The target, an organic solvent tolerance-like N-terminal domain-containing protein from an unclassified Asticcacaulis, posed a problem of mixed chemistry. Its site combined strands bearing small polar and hydrophobic side chains with loops rich in aspartate and glycine. A helical minibinder of 68 residues had to cover that surface while compensating for the water it displaced from charged groups and exposed backbone.

Target sequence: MTIILAALLSLTACKPAQTVTHPSAQADASSATAPNLTAPSLAAQKPAAKTFVINELNDDDGDIMGCTTMLTRASGGRDIFREDGVDSGAKGFLRIDGKLMRVDLTGISRDNDSTGTRLFSDATGRLTVKEAYVVGAAHQESDSVEMTGNLTVTWDGVTQSVAFAGGTAC

Starting binder: PVSDAFLRFFERHYEFMMRKADRLLAAVLRSPGATAADLRAVLNSPFFRRARRFPEKYDRFLREYLRR

Predicted starting complex, target first:
């Protein structure tokens, strides 16, 4: 039994709205057909005075004891995010401006069997990580699954998104 | 078939697990006053119980990858 892979795939156990019954045929599309778009105002948003760098992790970063998720930028390189666990009590690790930061899983939402979102936050709420993921091939023999997606990191009110690749192995 | 990106992920995972096992063991062996009971506690920890199974999982993964 690959409990760890099942835990990742059973994110539905976090009770996202299981509106499985549905009427799926009726798209509640509020798709207003708008073939004409007015150019948006280019009034400068007040430029952020500060930004931050999401660093690659060091080899030993992350106190990880359980199922392990390891994500690199989609462009390659070393890990930028590592996770310990897959459900309640899960933790994440990333480096911001050279400093190792720990976040805790605060929410899970599934769109379907292969896509969803995991939300992480530090104790203060100044650092949040939104992991929008797509699970790919699962490998039962090695208790692992491929993942791709986007991390949206907000630090002290400033937000960046980065595409990722990687997986979870238990 | 197993992609090259996933192969690289699994290799990173294997290396990470093995390095962490080595660090935990070394920390106990370097600790002055550590006893055999301290060593047993580390070896019986949930992490080490999982880490001991990982070489077999990696071997199964490699067989799957090479099965083209």
């Amino acid at each position: 039994m690959t409990i760890i892979l099942a835990a990742l795939l059973s994110l539905t156990a976090c009770k996202p709205a299981q509106t499985v019954t549905h009427p799926s045929a009726q798209a509640d599309a509020s798709s207003a057909t708008a073939p004409n778009l007015t150019a948006p105002s280019l009034a400068a948003q007040k430029p952020a005075a500060k930004t931050f760098v999401i660093n690659e992790l060091n080899d030993d970063d992350g106190d990880i004891m359980g199922c392990t998720t390891m994500l690199t930028r989609a462009s390659g390189g070393r890990d930028i995010f590592r996770e310990d666990g897959v459900d309640s009590g899960a933790k994440g690790f990333l480096r911001i401006d050279g400093k190792l930061m720990r976040v805790d899983l605060t929410g899970i939402s599934r769109d379907n069997d292969s896509t969803g979102t995991r939300l992480f936050s530090d104790a203060t709420g100044r650092l949040t990580v939104k992991e929008a993921y797509v699970v790919g091939a699962a490998h039962q023999e090695s208790d692992s699954v491929e993942m791709t997606g986007n991390l949206t990191v907000t630090w002290d009110g400033v937000t960046q998104s980065v595409a990722f690749a990687g997986g979870t192995a238990c | 078939p197993v992609s090259d990106a996933f192969l690289r992920f699994f290799e990173r995972h294997y290396e990470f697990m093995m390095r962490k096992a080595d660090r935990l063991l070394a920390a106990v062996l370097r600790s002055p006053g550590a006893t055999a009971a301290d060593l047993r506690a580390v070896l019986n920890s949930p992490f080490f119980r999982r880490a001991r199974r990982f070489p077999e999982k990696y071997d199964r993964f490699l067989r799957e990858y090479l099965r083209r």

All structures were computational predictions, and all outcomes came from scoring their interfaces, not from measurement.

## Design 1: R49K

R49K, in binder helix 3, was predicted to be neutral and was not kept. Neither side chain made steady contact with the target, and the positive charge was preserved. The binder shifted and lost contacts with target H139 and E141 at no evident cost.

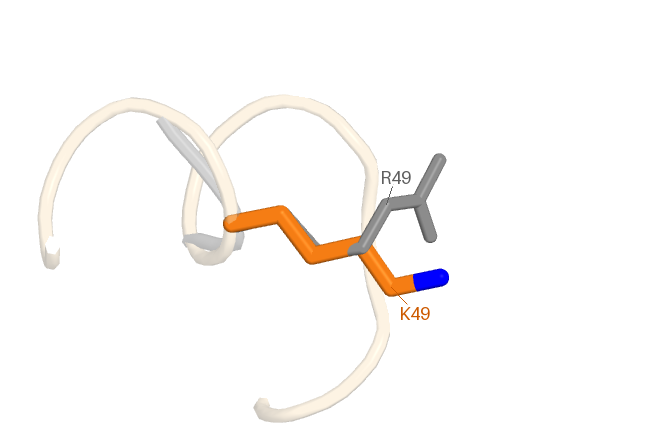
R49K is overlaid with no target residue near enough to draw; close-ups show the old side chain in gray, the new in orange and target residues in blue. In every panel, a dashed line is a polar contact in that particular model; some don't hold up in repeat predictions, and the text doesn't count them.

## Design 2: F9R

The helix 1 substitution F9R ranked far lower than the starting design. F9 had lain against target M70 and the strand region from G166 to A169. With arginine, the model could not place the binder reliably. Burying a charge on this uncharged patch was probably too costly.

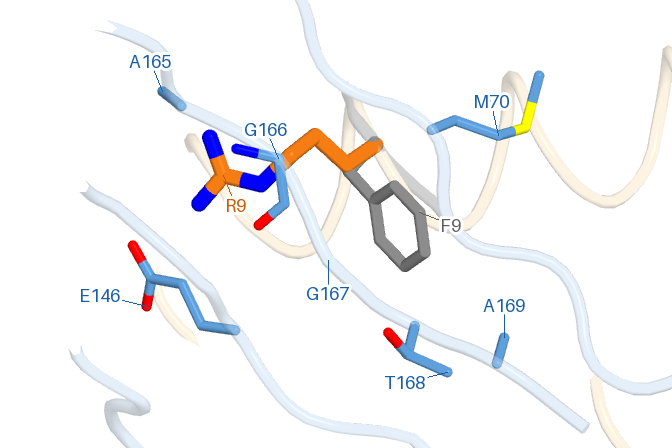
F9R is shown on the earlier pose, beside target M70, E146 and A165 to A169.

## Design 3: F9I

F9I ranked level with the start, which remained the best design so far. Isoleucine kept target G166 and reached T72, but gave up M70 and G167 to A169. The binder moved, and its S3 backbone gained a hydrogen bond to target E146, while its R12 lost one to M70. Repositioning may have compensated for the smaller hydrophobe.

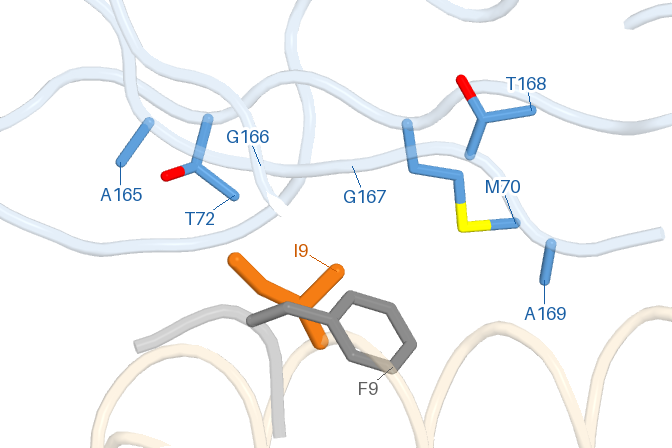
F9I is shown with target M70, T72 and A165 to A169.

## Design 4: R50D

By the model, R50D in helix 3 made the binder less likely to bind. Arginine had hydrogen-bonded to the backbone of target M65, G66 and C170, whereas aspartate made no lasting contact. Being short and unable to donate hydrogen bonds, it was a poor replacement. Farther along the helix, contacts with target H139, E141 and S142 also disappeared.

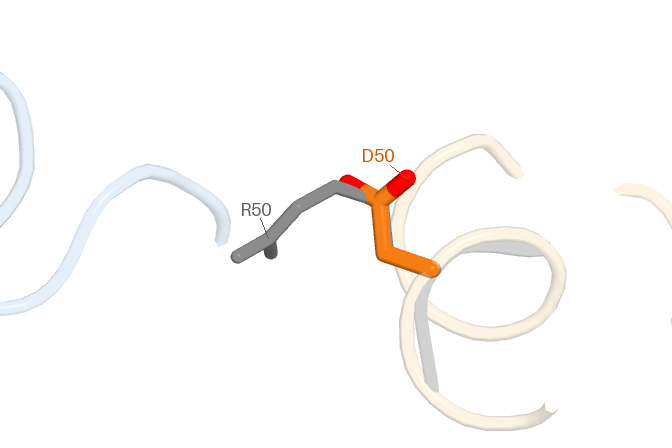
R50D is overlaid on the new pose, with no target residue close enough to draw.

## Design 5: F10Y

F10Y, in helix 1, was superior by the score and became the best design so far. Tyrosine preserved the packing against target S142 and S144 and added A169. Its hydroxyl plausibly suited these polar serine surroundings. The pose also changed, bringing binder M17 onto target T68 and taking binder F61 off S142.

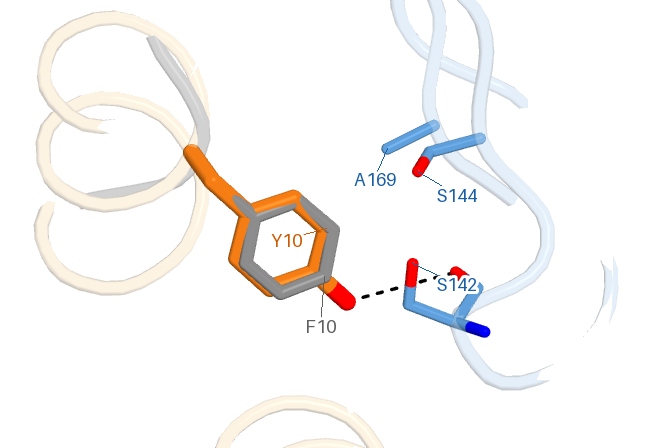
F10Y is shown with target S142, S144 and A169.

## Design 6: F6L

Made on the F10Y design, F6L in helix 1 was no more or less likely to bind, by the model, and was set aside. Leucine covered target H139 and S144 to E146, as phenylalanine had, and extended to A137 and A138, though some contacts elsewhere lapsed. Hydrophobic bulk seemed sufficient here without a ring.

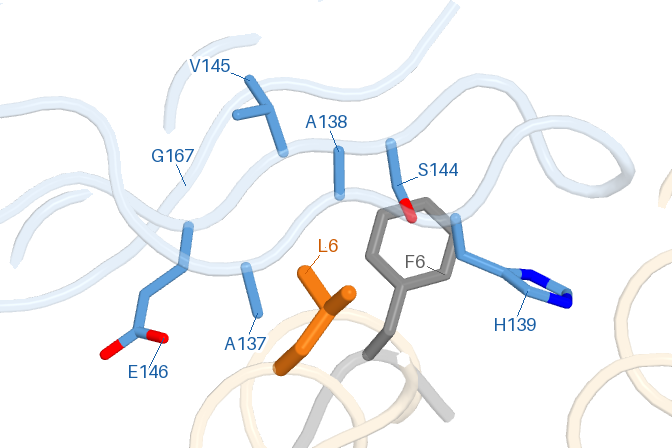
F6L is shown with target A137 to H139 and S144 to E146.

## Design 7: E64S

E64S, late in helix 3, was predicted to be deleterious. Glutamate had both rested against target H139 and hydrogen-bonded to it. Serine only grazed target E141 in a shifted pose, and was probably too short to maintain the histidine interaction.

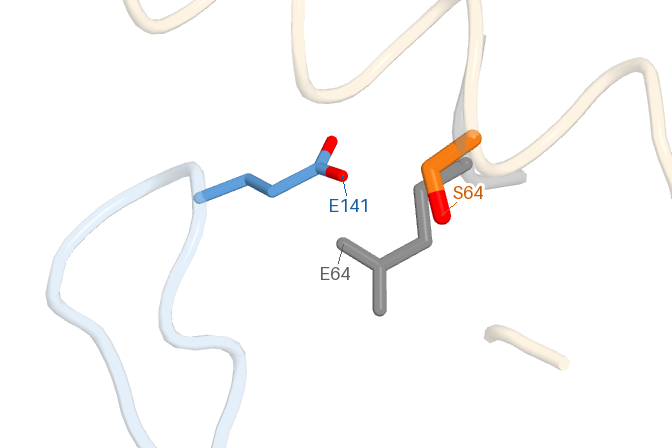
E64S is overlaid on the new pose near target E141.

## Design 8: R12Y

R12Y in helix 1 ranked lower than the best design so far. Arginine had formed a salt bridge with target D79 and a hydrogen bond to the M70 backbone. Tyrosine packed against target M70 and R78 and hydrogen-bonded to R78, D79 and R82. These neutral contacts apparently did not replace the charge pair, and the accompanying shift brought binder R19 near the like-charged target R78.

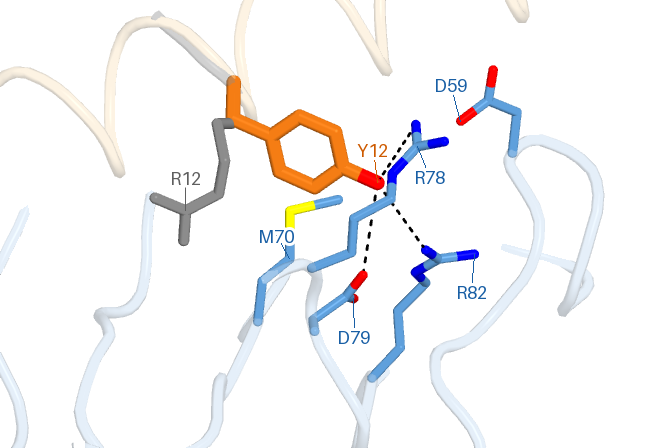
R12Y is overlaid on the new pose among target M70, R78, D79 and R82.

## Design 9: K20P

By the score, K20P was greatly inferior. Lysine had paired with target D63 and leaned on M65; the variant had no dependable pose. Proline removed the charge and a backbone hydrogen-bond donor within helix 1, so helix distortion may have compounded the lost salt bridge.

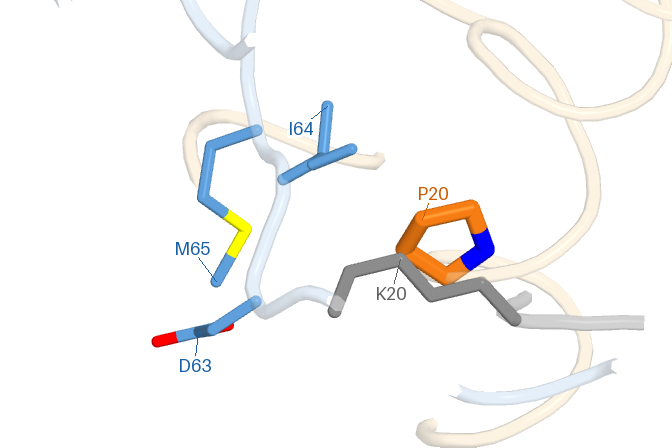
K20P is shown on the earlier pose beside target D63, I64 and M65.

## Design 10: F16S

F16S, also in helix 1, left the ranking essentially unchanged and was not carried forward. The ring had contacted target D59, I64, M70 and R82, while serine merely brushed M70. The contacts did not explain why so much packing was dispensable.

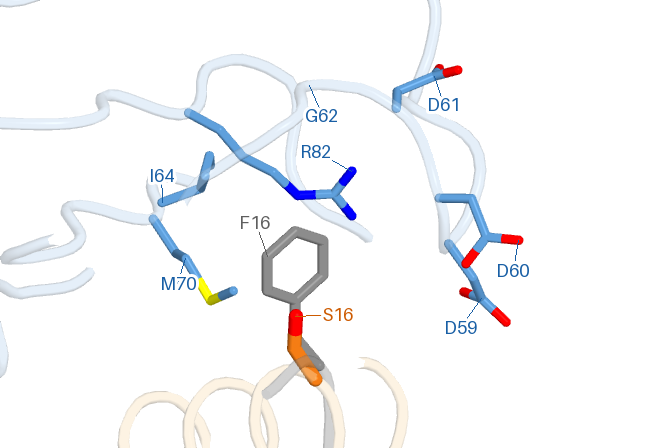
F16S is shown with target D59 to G62, I64, M70 and R82.

## Design 11: F9M

F9M was predicted to be deleterious to the F10Y design. Methionine retained target M70 and G167 but lost G166, T168 and A169, and binder R19 and R23 lost packing on the acidic loop. A flexible chain may have fitted less well than a rigid ring. Isoleucine had been tolerated despite losing packing too, albeit before F10Y, so coverage alone was not the explanation.

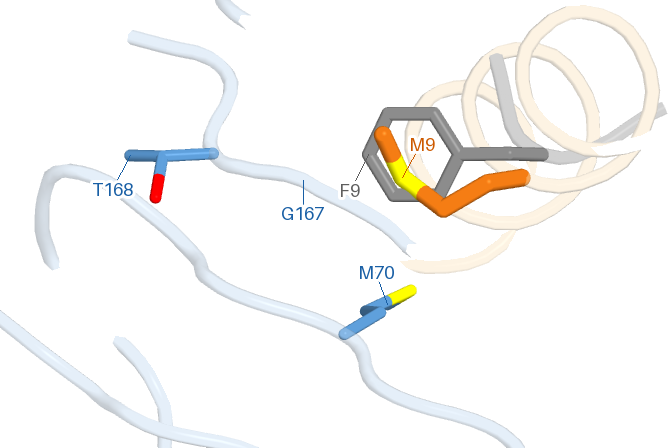
F9M is overlaid on the new pose with target M70, G167 and T168.

## Design 12: F54Y

The model rated F54Y, in helix 3, less likely to bind. Phenylalanine had scarcely reached target C170, whereas tyrosine packed against it and hydrogen-bonded to its backbone. These local gains did not account for the decline, although the binder shifted and its M17 left target T68.

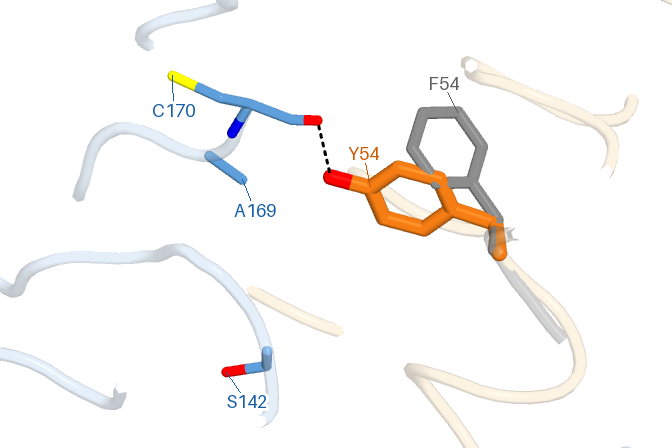
F54Y is overlaid on the new pose near target S142, A169 and C170.

## Design 13: H13Y

H13Y, in helix 1, was predicted to be beneficial and joined F10Y in the best design so far. Histidine had packed against target T68, M70 and A169. Tyrosine kept T68 and A169 and added a hydrogen bond to the C170 backbone, while binder F61 regained target S142. The longer side chain probably helped by reaching that backbone without displacing the binder.

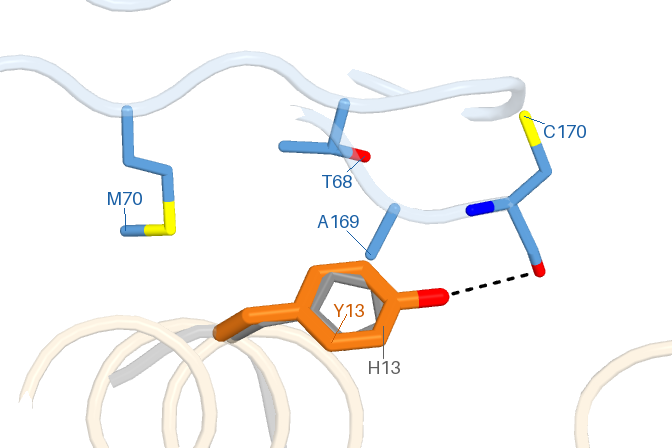
H13Y is overlaid on the new pose with target T68, M70, A169 and C170.

## Design 14: M17L

M17L in helix 1 was inferior by the score to the design with both new tyrosines. Methionine had reached target T68, but the shorter, branched leucine held no contact. As the pose moved, binder Y10 lost target A169 and Y13 lost its hydrogen bond to C170, suggesting that methionine helped seat the helix.

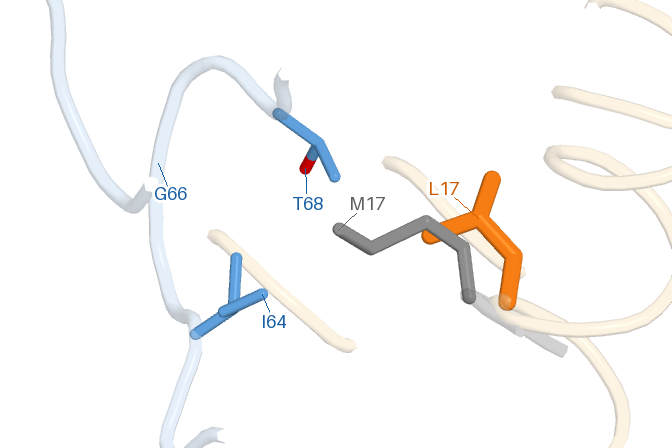
M17L is shown with target I64, G66 and T68.

## Design 15: A51K

With A51K in helix 3, the binder ranked much lower. Alanine had made no steady contact, and lysine only skimmed target G66 and T68. Yet the binder moved, its F6 losing target V145 and its Y10 losing S144 and A169. The long, charged side chain may have lacked room.

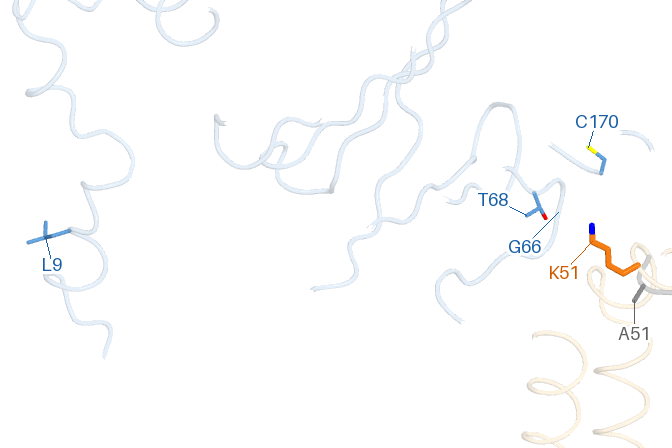
A51K is shown with target L9, G66, T68 and C170.

## Design 16: L25V

The prediction for L25V, in helix 1, was neutral, so leucine stayed. Neither residue engaged the target consistently in this comparison, which probably explained why a smaller hydrophobe mattered little despite a change of pose.

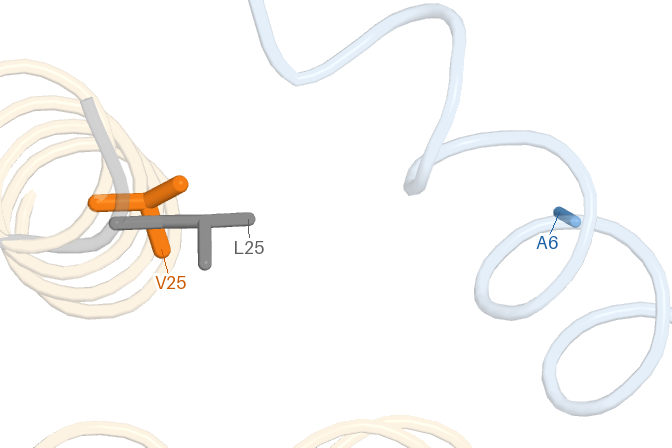
L25V is shown near target A6.

## Design 17: V2I

V2I, in the binder's N-terminal loop, ranked higher and was carried forward. Valine had only just reached target H139, while isoleucine packed against it. The extra carbon plausibly closed a gap, outweighing the loss of the hydrogen bond from binder R50 to target C170.

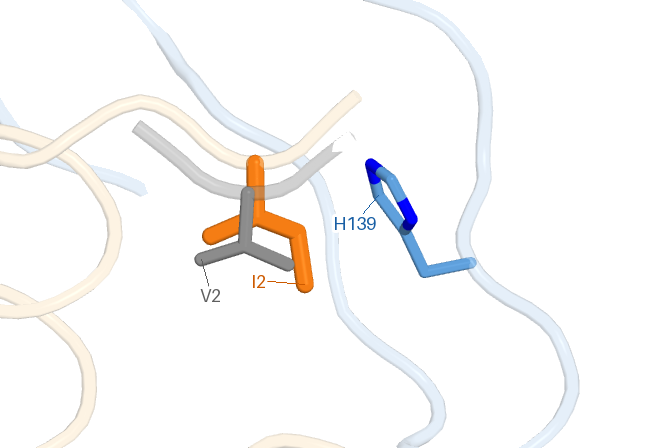
V2I is shown with target H139.

## Design 18: A5F

A5F, early in helix 1, was predicted to be strongly deleterious. Alanine had made only glancing contact with target E146, whereas phenylalanine covered H139 and S144 to E146. Binder F6 already occupied that patch and lost H139 and S144, while binder S3 lost its hydrogen bond to E146. The new ring appeared to compete with its neighbors.

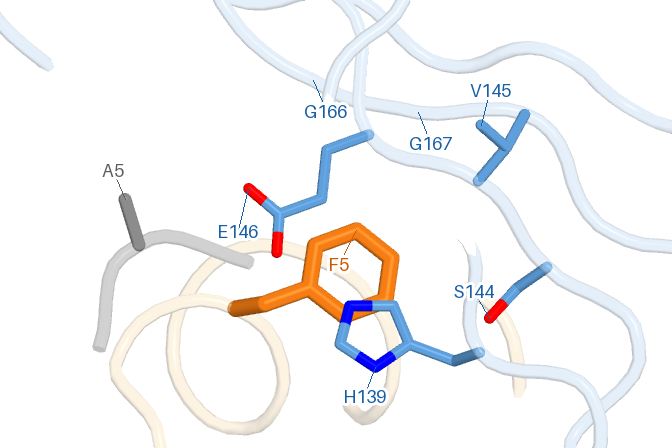
A5F is shown with target H139, S144 to E146, G166 and G167.

## The resulting binder

The best design overall combined V2I, F10Y and H13Y. It ranked far higher than the start, with a confidently predicted interface.

Final binder: PISDAFLRFYERYYEFMMRKADRLLAAVLRSPGATAADLRAVLNSPFFRRARRFPEKYDRFLREYLRR

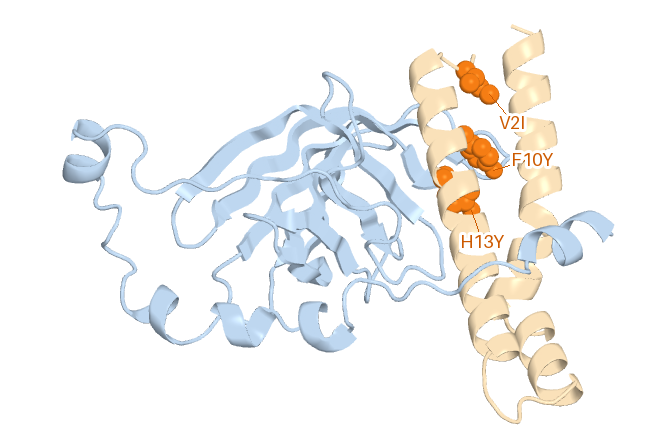
The final complex shows the target in pale blue, the binder in pale orange and the substituted side chains as orange spheres.

## What the predictions favored

The predictions favored a largely aromatic face on binder helix 1. Position 9 suited phenylalanine over target M70 and G166 to A169, with isoleucine tolerated but not methionine or arginine. Tyrosines suited positions 10 and 13, where they combined packing with hydrogen bonds to the backbone of target S142 and C170, respectively, in the final model. Binder position 6 accepted phenylalanine or leucine, position 2 preferred isoleucine to valine against target H139, and position 17 preferred methionine to leucine against target T68. Binder F16 was replaceable despite its broad contact.

Around this face, the model favored long, charged side chains: binder R12 for target D79, K20 for D63, R50 for the M65 and G66 backbone, and E64 for H139. Binder R19 and R23 paired with target D60, and K57 with D143, but these went untested.

The predictions argued against bulk at binder positions 5 and 51, proline within helix 1, and shortening or neutralizing the tested polar anchors. Added contacts, as with R12Y, F54Y and A5F, were no guarantee of improvement; the favored substitutions modestly extended side chains that already faced the target.